Fitting a nanobody to a helix and its neighboring loops on a bacterial acylphosphatase

This site on a bacterial acylphosphatase poses a mixed chemical problem. One helix presents arginines and a glutamate among aromatic rings and a methionine, while the nearby loops set aspartates beside hydrophobic side chains. A binder has to cover the greasy surfaces and accommodate charges of both signs within a small area.

The binder here was a nanobody (VHH), and each mutant in the series was made from the running best and ranked against it. All structures and effects came from computer models and their interface scores, with nothing measured in the laboratory.

Target sequence: MVKKRMKIRIYGRVQGVSYRFEARTMARYLGVKGLVKNMADGSVYAEAEAGEKALGGFVSWCRKGPDFARVERVETEEMPVQGDDVFDIKL

Starting nanobody: QVQLQESGGGLVQAGGSLRLSCTTSGFTFSLPSIEWFRQAPGEEREFVGAIVISSGRTYYADSVKGRFTISRDNAKNTFYLQMNSLKTEDTAVYYCAADDKRIGSSSEMDYWGQGTQVTVSS

Here is the predicted structure of the unmutated complex.
Amino acid sequence: MVKKRMKIRIYGRVQGVSYRFEARTMARYLGVKGLVKNMADGSVYAEAEAGEKALGGFVSWCRKGPDFARVERVETEEMPVQGDDVFDIKL
Amino acid sequence: QVQLQESGGGLVQAGGSLRLSCTTSGFTFSLPSIEWFRQAPGEEREFVGAIVISSGRTYYADSVKGRFTISRDNAKNTFYLQMNSLKTEDTAVYYCAADDKRIGSSSEMDYWGQGTQVTVSS
């Protein structure tokens, strides 16, 4: 399976709504590796590494987020694969 | 003080059913989710499924989808894993786990139960 890695920036009311925890649950569900963290400007940053189908599913979820989130904009950019074994919540 | 305790494990024939329980206690804060994992001898622990507390949405690993169902007891702090059409490859120790939103900083869940053994015989 050919893996890709995306960096993802999520803007809106996306902190304090369990975004990072639900993202990790989705990553386990889809088989996605990488990381997620809150950014100082109020956005959420993620990196997702998986095959194309799983990666697409993860990005699609990022556009919705948790029920209490209001996602306004999602930016994505491909980056080099790094070989992560887990999906982490970073501080 | 925070505790998770699984129960309901046992020996069952292939094709049979079993219901596991996860009882939560000592929580003074909202949980984002309850997640189920399993670990067979000599293997890494694998994700089985999850329930998102606020929405009630459930997610299942492909290997169990359609056979396992997660639910919650509204009157008790208890979550269930209903396992139907069991196969010998479902043999494992099953764990429930939860996050503490105030601590969470890794790939691992913050709180784990002791586990309950499920053995599926052919």

Residues are numbered sequentially along each chain, without an antibody numbering scheme. In the starting model, CDR1 and two framework phenylalanines lay against the target helix that carries Phe21 through Tyr29. CDR2 reached from that helix to the target's Asp67, and CDR3 spanned the helix and the target's C-terminal stretch, Val86 to Leu91.

The series began with R57T in CDR2, where the binder's Arg57 formed a salt bridge with the target's Asp67. Predicted affinity fell sharply. The mutant could not be placed on the target with confidence, so there were no new contacts to inspect. Threonine is short and neutral, and it presumably could not replace the reach or the charge of arginine.

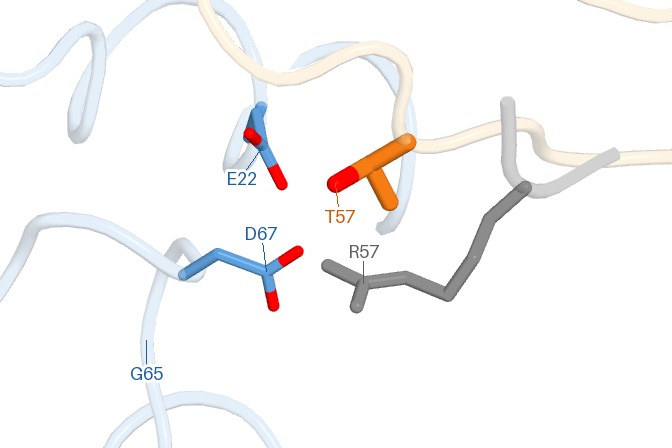
R57T is shown with the old side chain in gray, the new one in orange, and target residues Glu22, Gly65 and Asp67 in blue. Only one of the repeated predictions is pictured each time, with dashes for its possible hydrogen bonds; the discussion ignores those that don't recur across predictions.

K101E reversed a charge in CDR3, at a lysine that hydrogen bonded to the target's Ser18 and rested against Phe21. The mutant ranked about the same as the start. Glutamate made both of the same contacts, which suggests that a fairly long side chain with a polar tip served here whatever its charge. The lysine was retained.

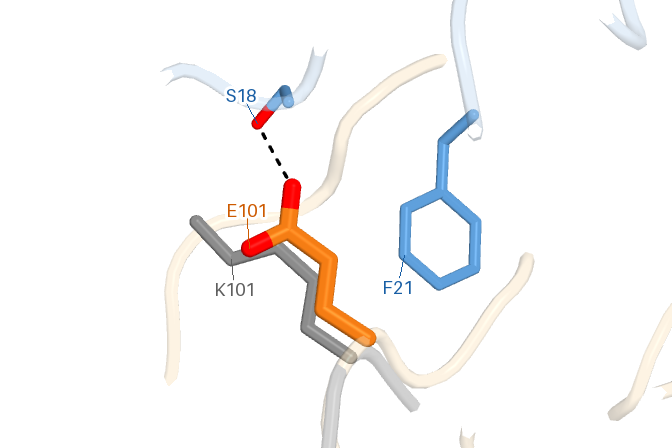
K101E is shown beside the target's Ser18 and Phe21.

D99E added a methylene group to the binder's Asp99, a CDR3 residue that lay against the target's Phe21 and formed a salt bridge with Arg24. This mutant ranked far lower, and its model gave no reliable binding arrangement. Since the charge was unchanged, the likely problem was geometry: a longer side chain may not fit beside the ring while still presenting its carboxylate to the arginine.

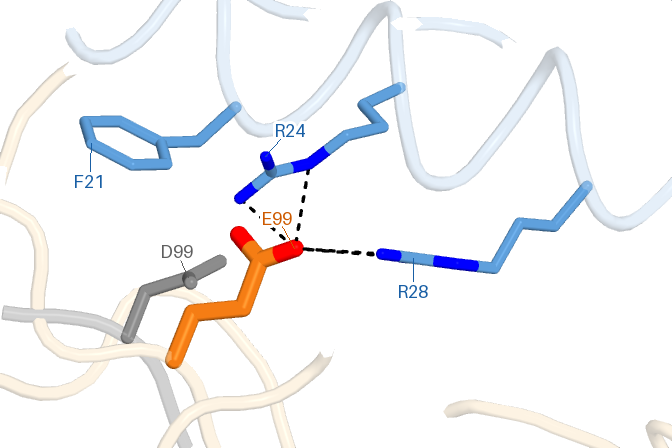
D99E is shown with target residues Phe21, Arg24 and Arg28.

S107A removed a hydroxyl from CDR3. The binder's Ser107 touched the target's Val86 and used its backbone to hydrogen bond with Arg28 and Asp88. Predicted affinity rose, and the mutant became the running best. Ala107 kept those contacts and also packed against Asp88, although the binder's Ser105 lost touch with the target's Leu91. With the backbone making the hydrogen bonds, the hydroxyl was probably dispensable, and a plain methyl group would cost less to bury next to a valine.

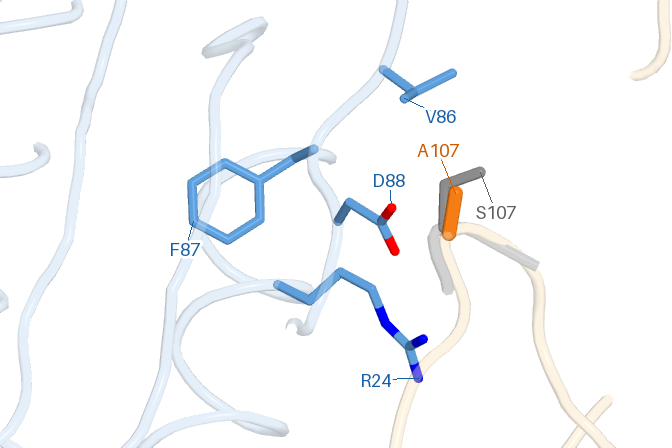
S107A is shown among the target's Arg24, Val86, Phe87 and Asp88.

With Ala107 carried forward, S106F put an aromatic ring on the adjacent binder residue, whose backbone hydrogen bonded to the target's Arg24. The mutant was far inferior by the score. No dependable complex emerged, plausibly because CDR3 ran too close to the target here to make room for a phenyl ring.

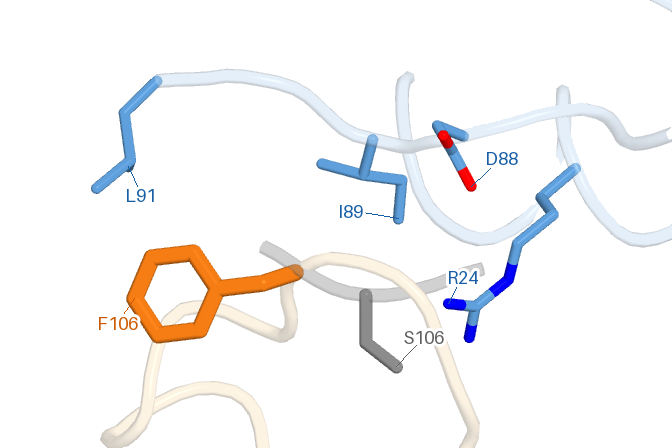
S106F is shown with target residues Arg24, Asp88, Ile89 and Leu91.

Y59R replaced the CDR2 tyrosine that lay against the target's Met26 and Tyr29. It ranked much worse than the running best, and the nanobody's position became uncertain. Methionine and tyrosine offer a largely nonpolar surface that suits an aromatic ring, and a flexible, charged arginine was probably a poor substitute.

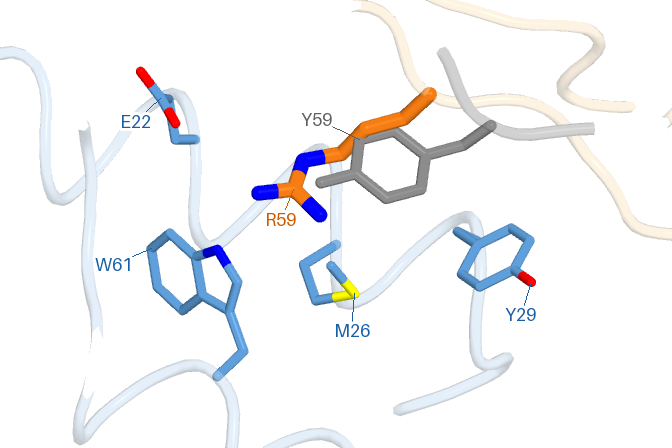
Y59R is shown near the target's Glu22, Met26, Tyr29 and Trp61.

A107D introduced a carboxylate where the binder's alanine packed against the target's Val86 and Asp88 and made backbone hydrogen bonds to Arg28 and Asp88. The mutation was expected to reduce affinity greatly. The model did not settle on a trustworthy interface, but repulsion from Asp88 and the cost of burying a charge against Val86 are both reasonable explanations.

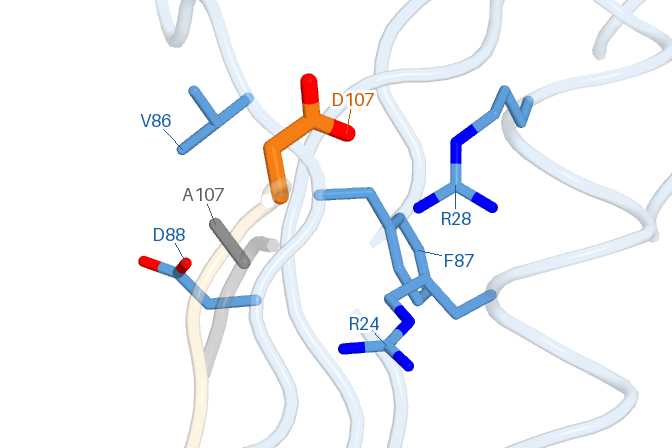
A107D is shown with the target's Arg24, Arg28, Val86, Phe87 and Asp88.

S33R placed a long, positive side chain in CDR1, where Ser33 only grazed the target's Thr25. Predicted affinity fell steeply, and no binding mode could be assigned with confidence. A residue that makes little contact does not necessarily have space around it, and arginine may have crowded the helix or brought its charge too near the target's Arg24.

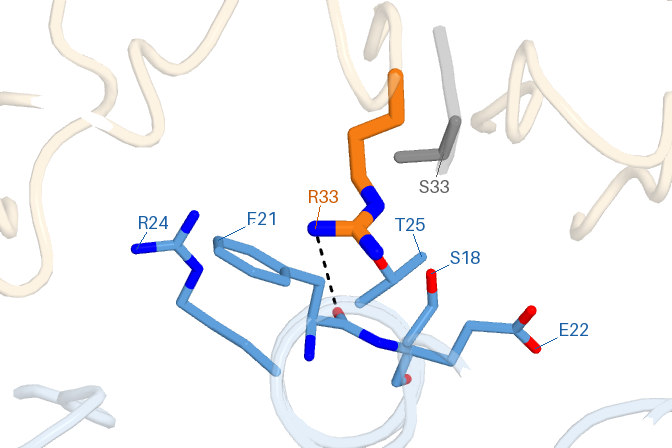
S33R is shown with target residues Ser18, Phe21, Glu22, Arg24 and Thr25.

S106G removed the side chain of the binder's Ser106, the residue whose backbone bonded to the target's Arg24. This mutant ranked far higher and became the running best, now carrying S106G/S107A. Gly106 kept the bond to Arg24 and added a backbone-to-backbone hydrogen bond with the target's Ile89. The binder's Ser105 regained its contact with the target's Leu91, while the binder's Arg57 came close to the like-charged Lys64 of the target. Glycine is small and can adopt backbone angles that other residues resist, so it probably let CDR3 settle more comfortably against the C-terminal stretch.

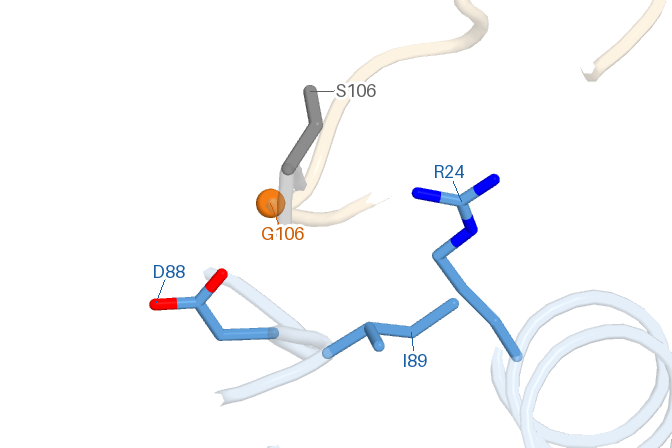
S106G is shown beside the target's Arg24, Asp88 and Ile89.

On this new background, A107E changed the binder alanine that touched the target's Val86 and bonded through its backbone to Arg28 and Asp88. It ranked far worse. Glu107 preserved all of those contacts, but its carboxylate sat close to that of Asp88. Charge repulsion is the natural inference, and it agrees with the result for aspartate at the same position.

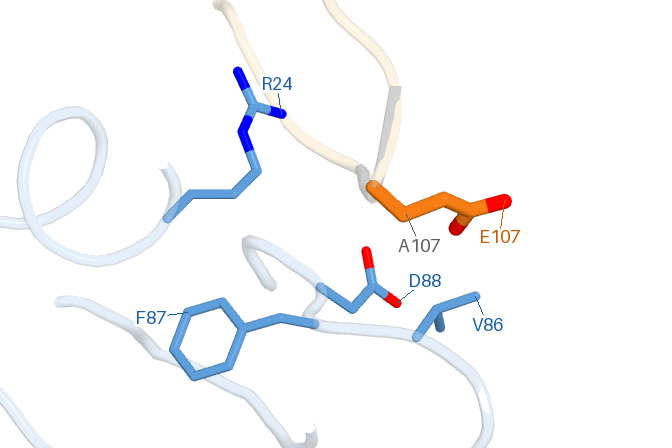
A107E is shown with target residues Arg24, Val86, Phe87 and Asp88.

S33Q swapped the CDR1 serine, still only in light contact with the target's Thr25, for a longer neutral amide. Predicted affinity fell by a large margin. Yet Gln33 made new contacts, hydrogen bonding to Thr25 and to the backbone of the target's Phe21 and also packing against that residue. Elsewhere, the binder's Met109 came away from the target's Arg28. Taken with S33R, this suggests that a larger residue here disturbed the surrounding fit by more than its own contacts could repay.

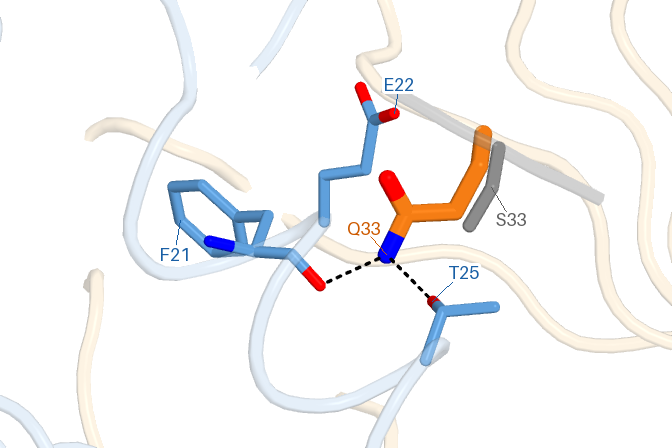
S33Q is shown next to the target's Phe21, Glu22 and Thr25.

G106Q gave a side chain back to the binder's Gly106, which hydrogen bonded to the target's Arg24 and to the backbone of Ile89. The mutant was far inferior by the score. Gln106 kept both bonds and added one from its backbone to the target's Asp88, and the binder's Arg57 no longer sat near the target's Lys64, so the contacts do not explain the result. Serine, phenylalanine and glutamine were all less favored than glycine, which points to crowding or backbone strain and implies that the Ile89 bond alone was not enough.

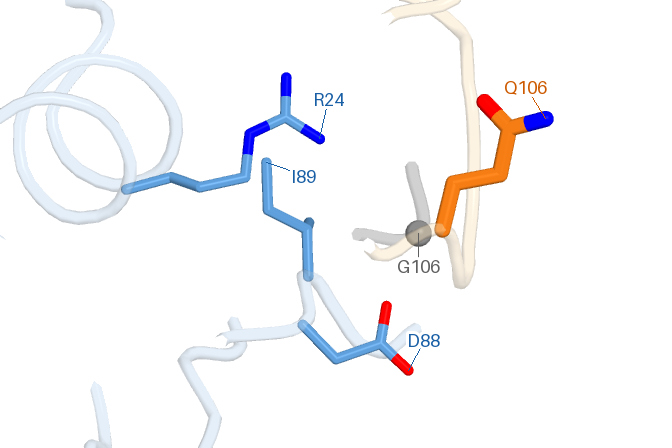
G106Q is shown with target residues Arg24, Asp88 and Ile89.

A107K brought a positive charge to the binder's Ala107, with its contact to the target's Val86 and its backbone bonds to Arg28 and Asp88. It ranked lower, though the drop was smaller than for either acid. Lys107 packed against Val86 and Asp88 and kept the bond to Asp88, but lost the one to Arg28 and formed no salt bridge. The binder's Gly104 gained a backbone hydrogen bond to the target's Arg20, while binder residues Glu108 and Ser54 parted from the target's Arg24 and Phe68, respectively. Lysine avoided the repulsion from Asp88, but its bulk apparently shifted the loop.

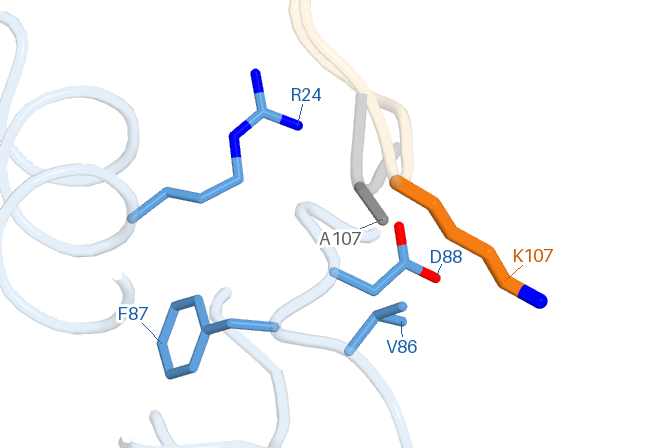
A107K is shown among the target's Arg24, Val86, Phe87 and Asp88.

Y59I put a branched aliphatic side chain in place of the binder ring that covered the target's Met26 and Tyr29. The mutation was expected to reduce affinity sharply. Ile59 still reached Tyr29 but not Met26, and the binder's Met109 lost its contact with the target's Arg28. New contacts appeared from the binder's Ser55, Arg57 and Lys65 to the target's Asp67, Glu22 and Tyr29, respectively, without making up the difference. As neither isoleucine nor arginine could stand in for tyrosine, the broad, flat shape of the ring probably mattered.

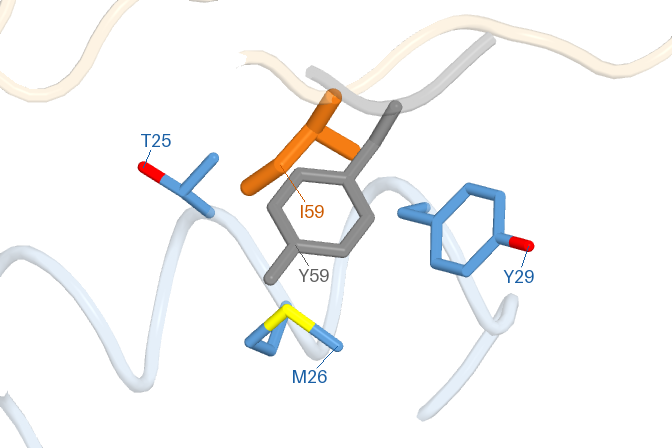
Y59I is shown with the target's Thr25, Met26 and Tyr29.

D99E was then made on the S106G/S107A background, where the binder's Asp99 still touched the target's Phe21 and paired with Arg24. It ranked far below the running best and again yielded no credible complex. The changes further along CDR3 had apparently done nothing to accommodate a longer acid.

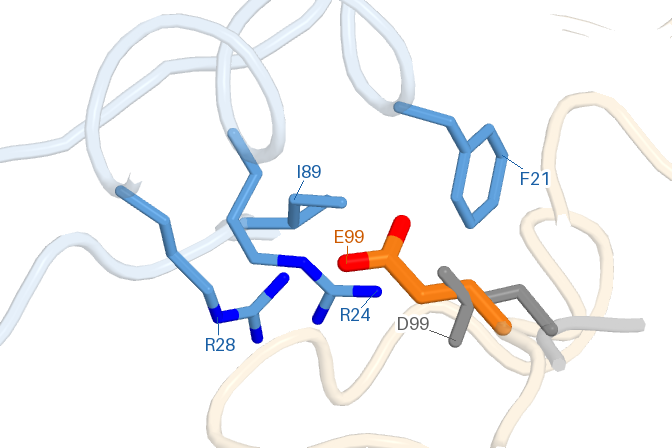
D99E is shown laid onto the earlier design's pose, with target residues Phe21, Arg24, Arg28 and Ile89.

E35D shortened an acid in CDR1. The binder's Glu35 formed a salt bridge with the target's Arg28 and both hydrogen bonded to and packed against Thr25. Predicted affinity fell a long way. Asp35 held on to the salt bridge but lost both interactions with Thr25, and the separation of the binder's Arg57 from the target's Lys64 did not compensate. Glutamate's extra methylene probably allowed one side chain to serve both helix residues.

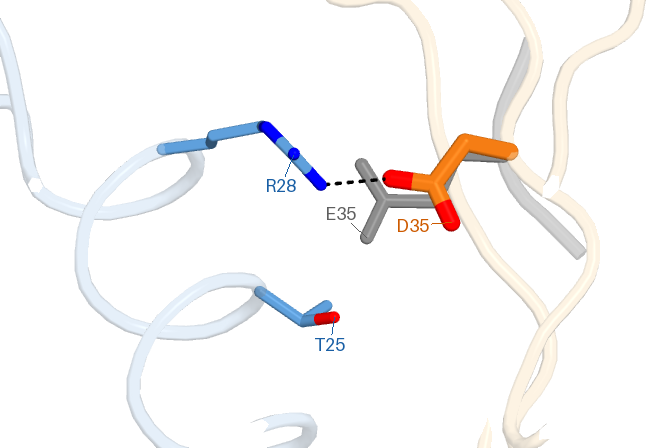
E35D is shown beside the target's Thr25 and Arg28.

The best design overall was S106G/S107A, which ranked far higher than the start and had a confidently predicted interface.

Final nanobody: QVQLQESGGGLVQAGGSLRLSCTTSGFTFSLPSIEWFRQAPGEEREFVGAIVISSGRTYYADSVKGRFTISRDNAKNTFYLQMNSLKTEDTAVYYCAADDKRIGSGAEMDYWGQGTQVTVSS

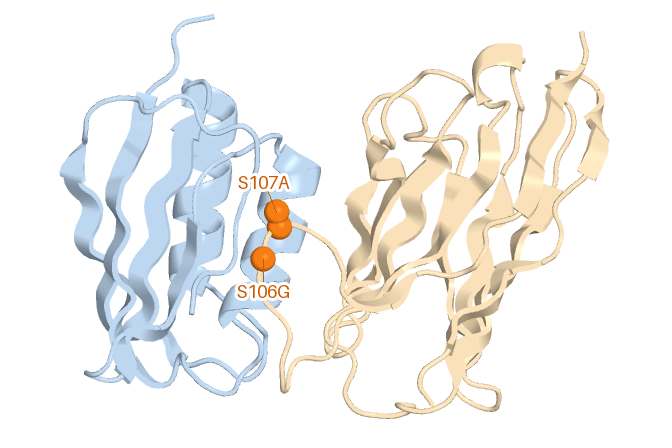
The whole final complex is shown with the target in pale blue, the binder in pale orange, and the S106G/S107A changes as orange spheres.

Along the target helix, the predictions favor acids of particular lengths opposite the arginines: glutamate at binder position 35 for Arg28 and Thr25, and aspartate at 99 for Arg24 and Phe21. They also favor tyrosine at 59 across the target's Met26 and Tyr29, and arginine at 57 to reach the loop residue Asp67. The binder's Pro32, Phe37, Phe47, Val52 and Met109 supplied further packing on the helix but were not varied, while position 101 accepted either lysine or glutamate.

Against the target's C-terminal stretch, the predictions favor a CDR3 that hydrogen bonds through its backbone and keeps its side chains minimal, with glycine at 106 and alanine at 107. They argue against bulk at binder positions 33, 106 and 107, against negative charge at 107 beside the target's Asp88, and against treating aspartate and glutamate as interchangeable.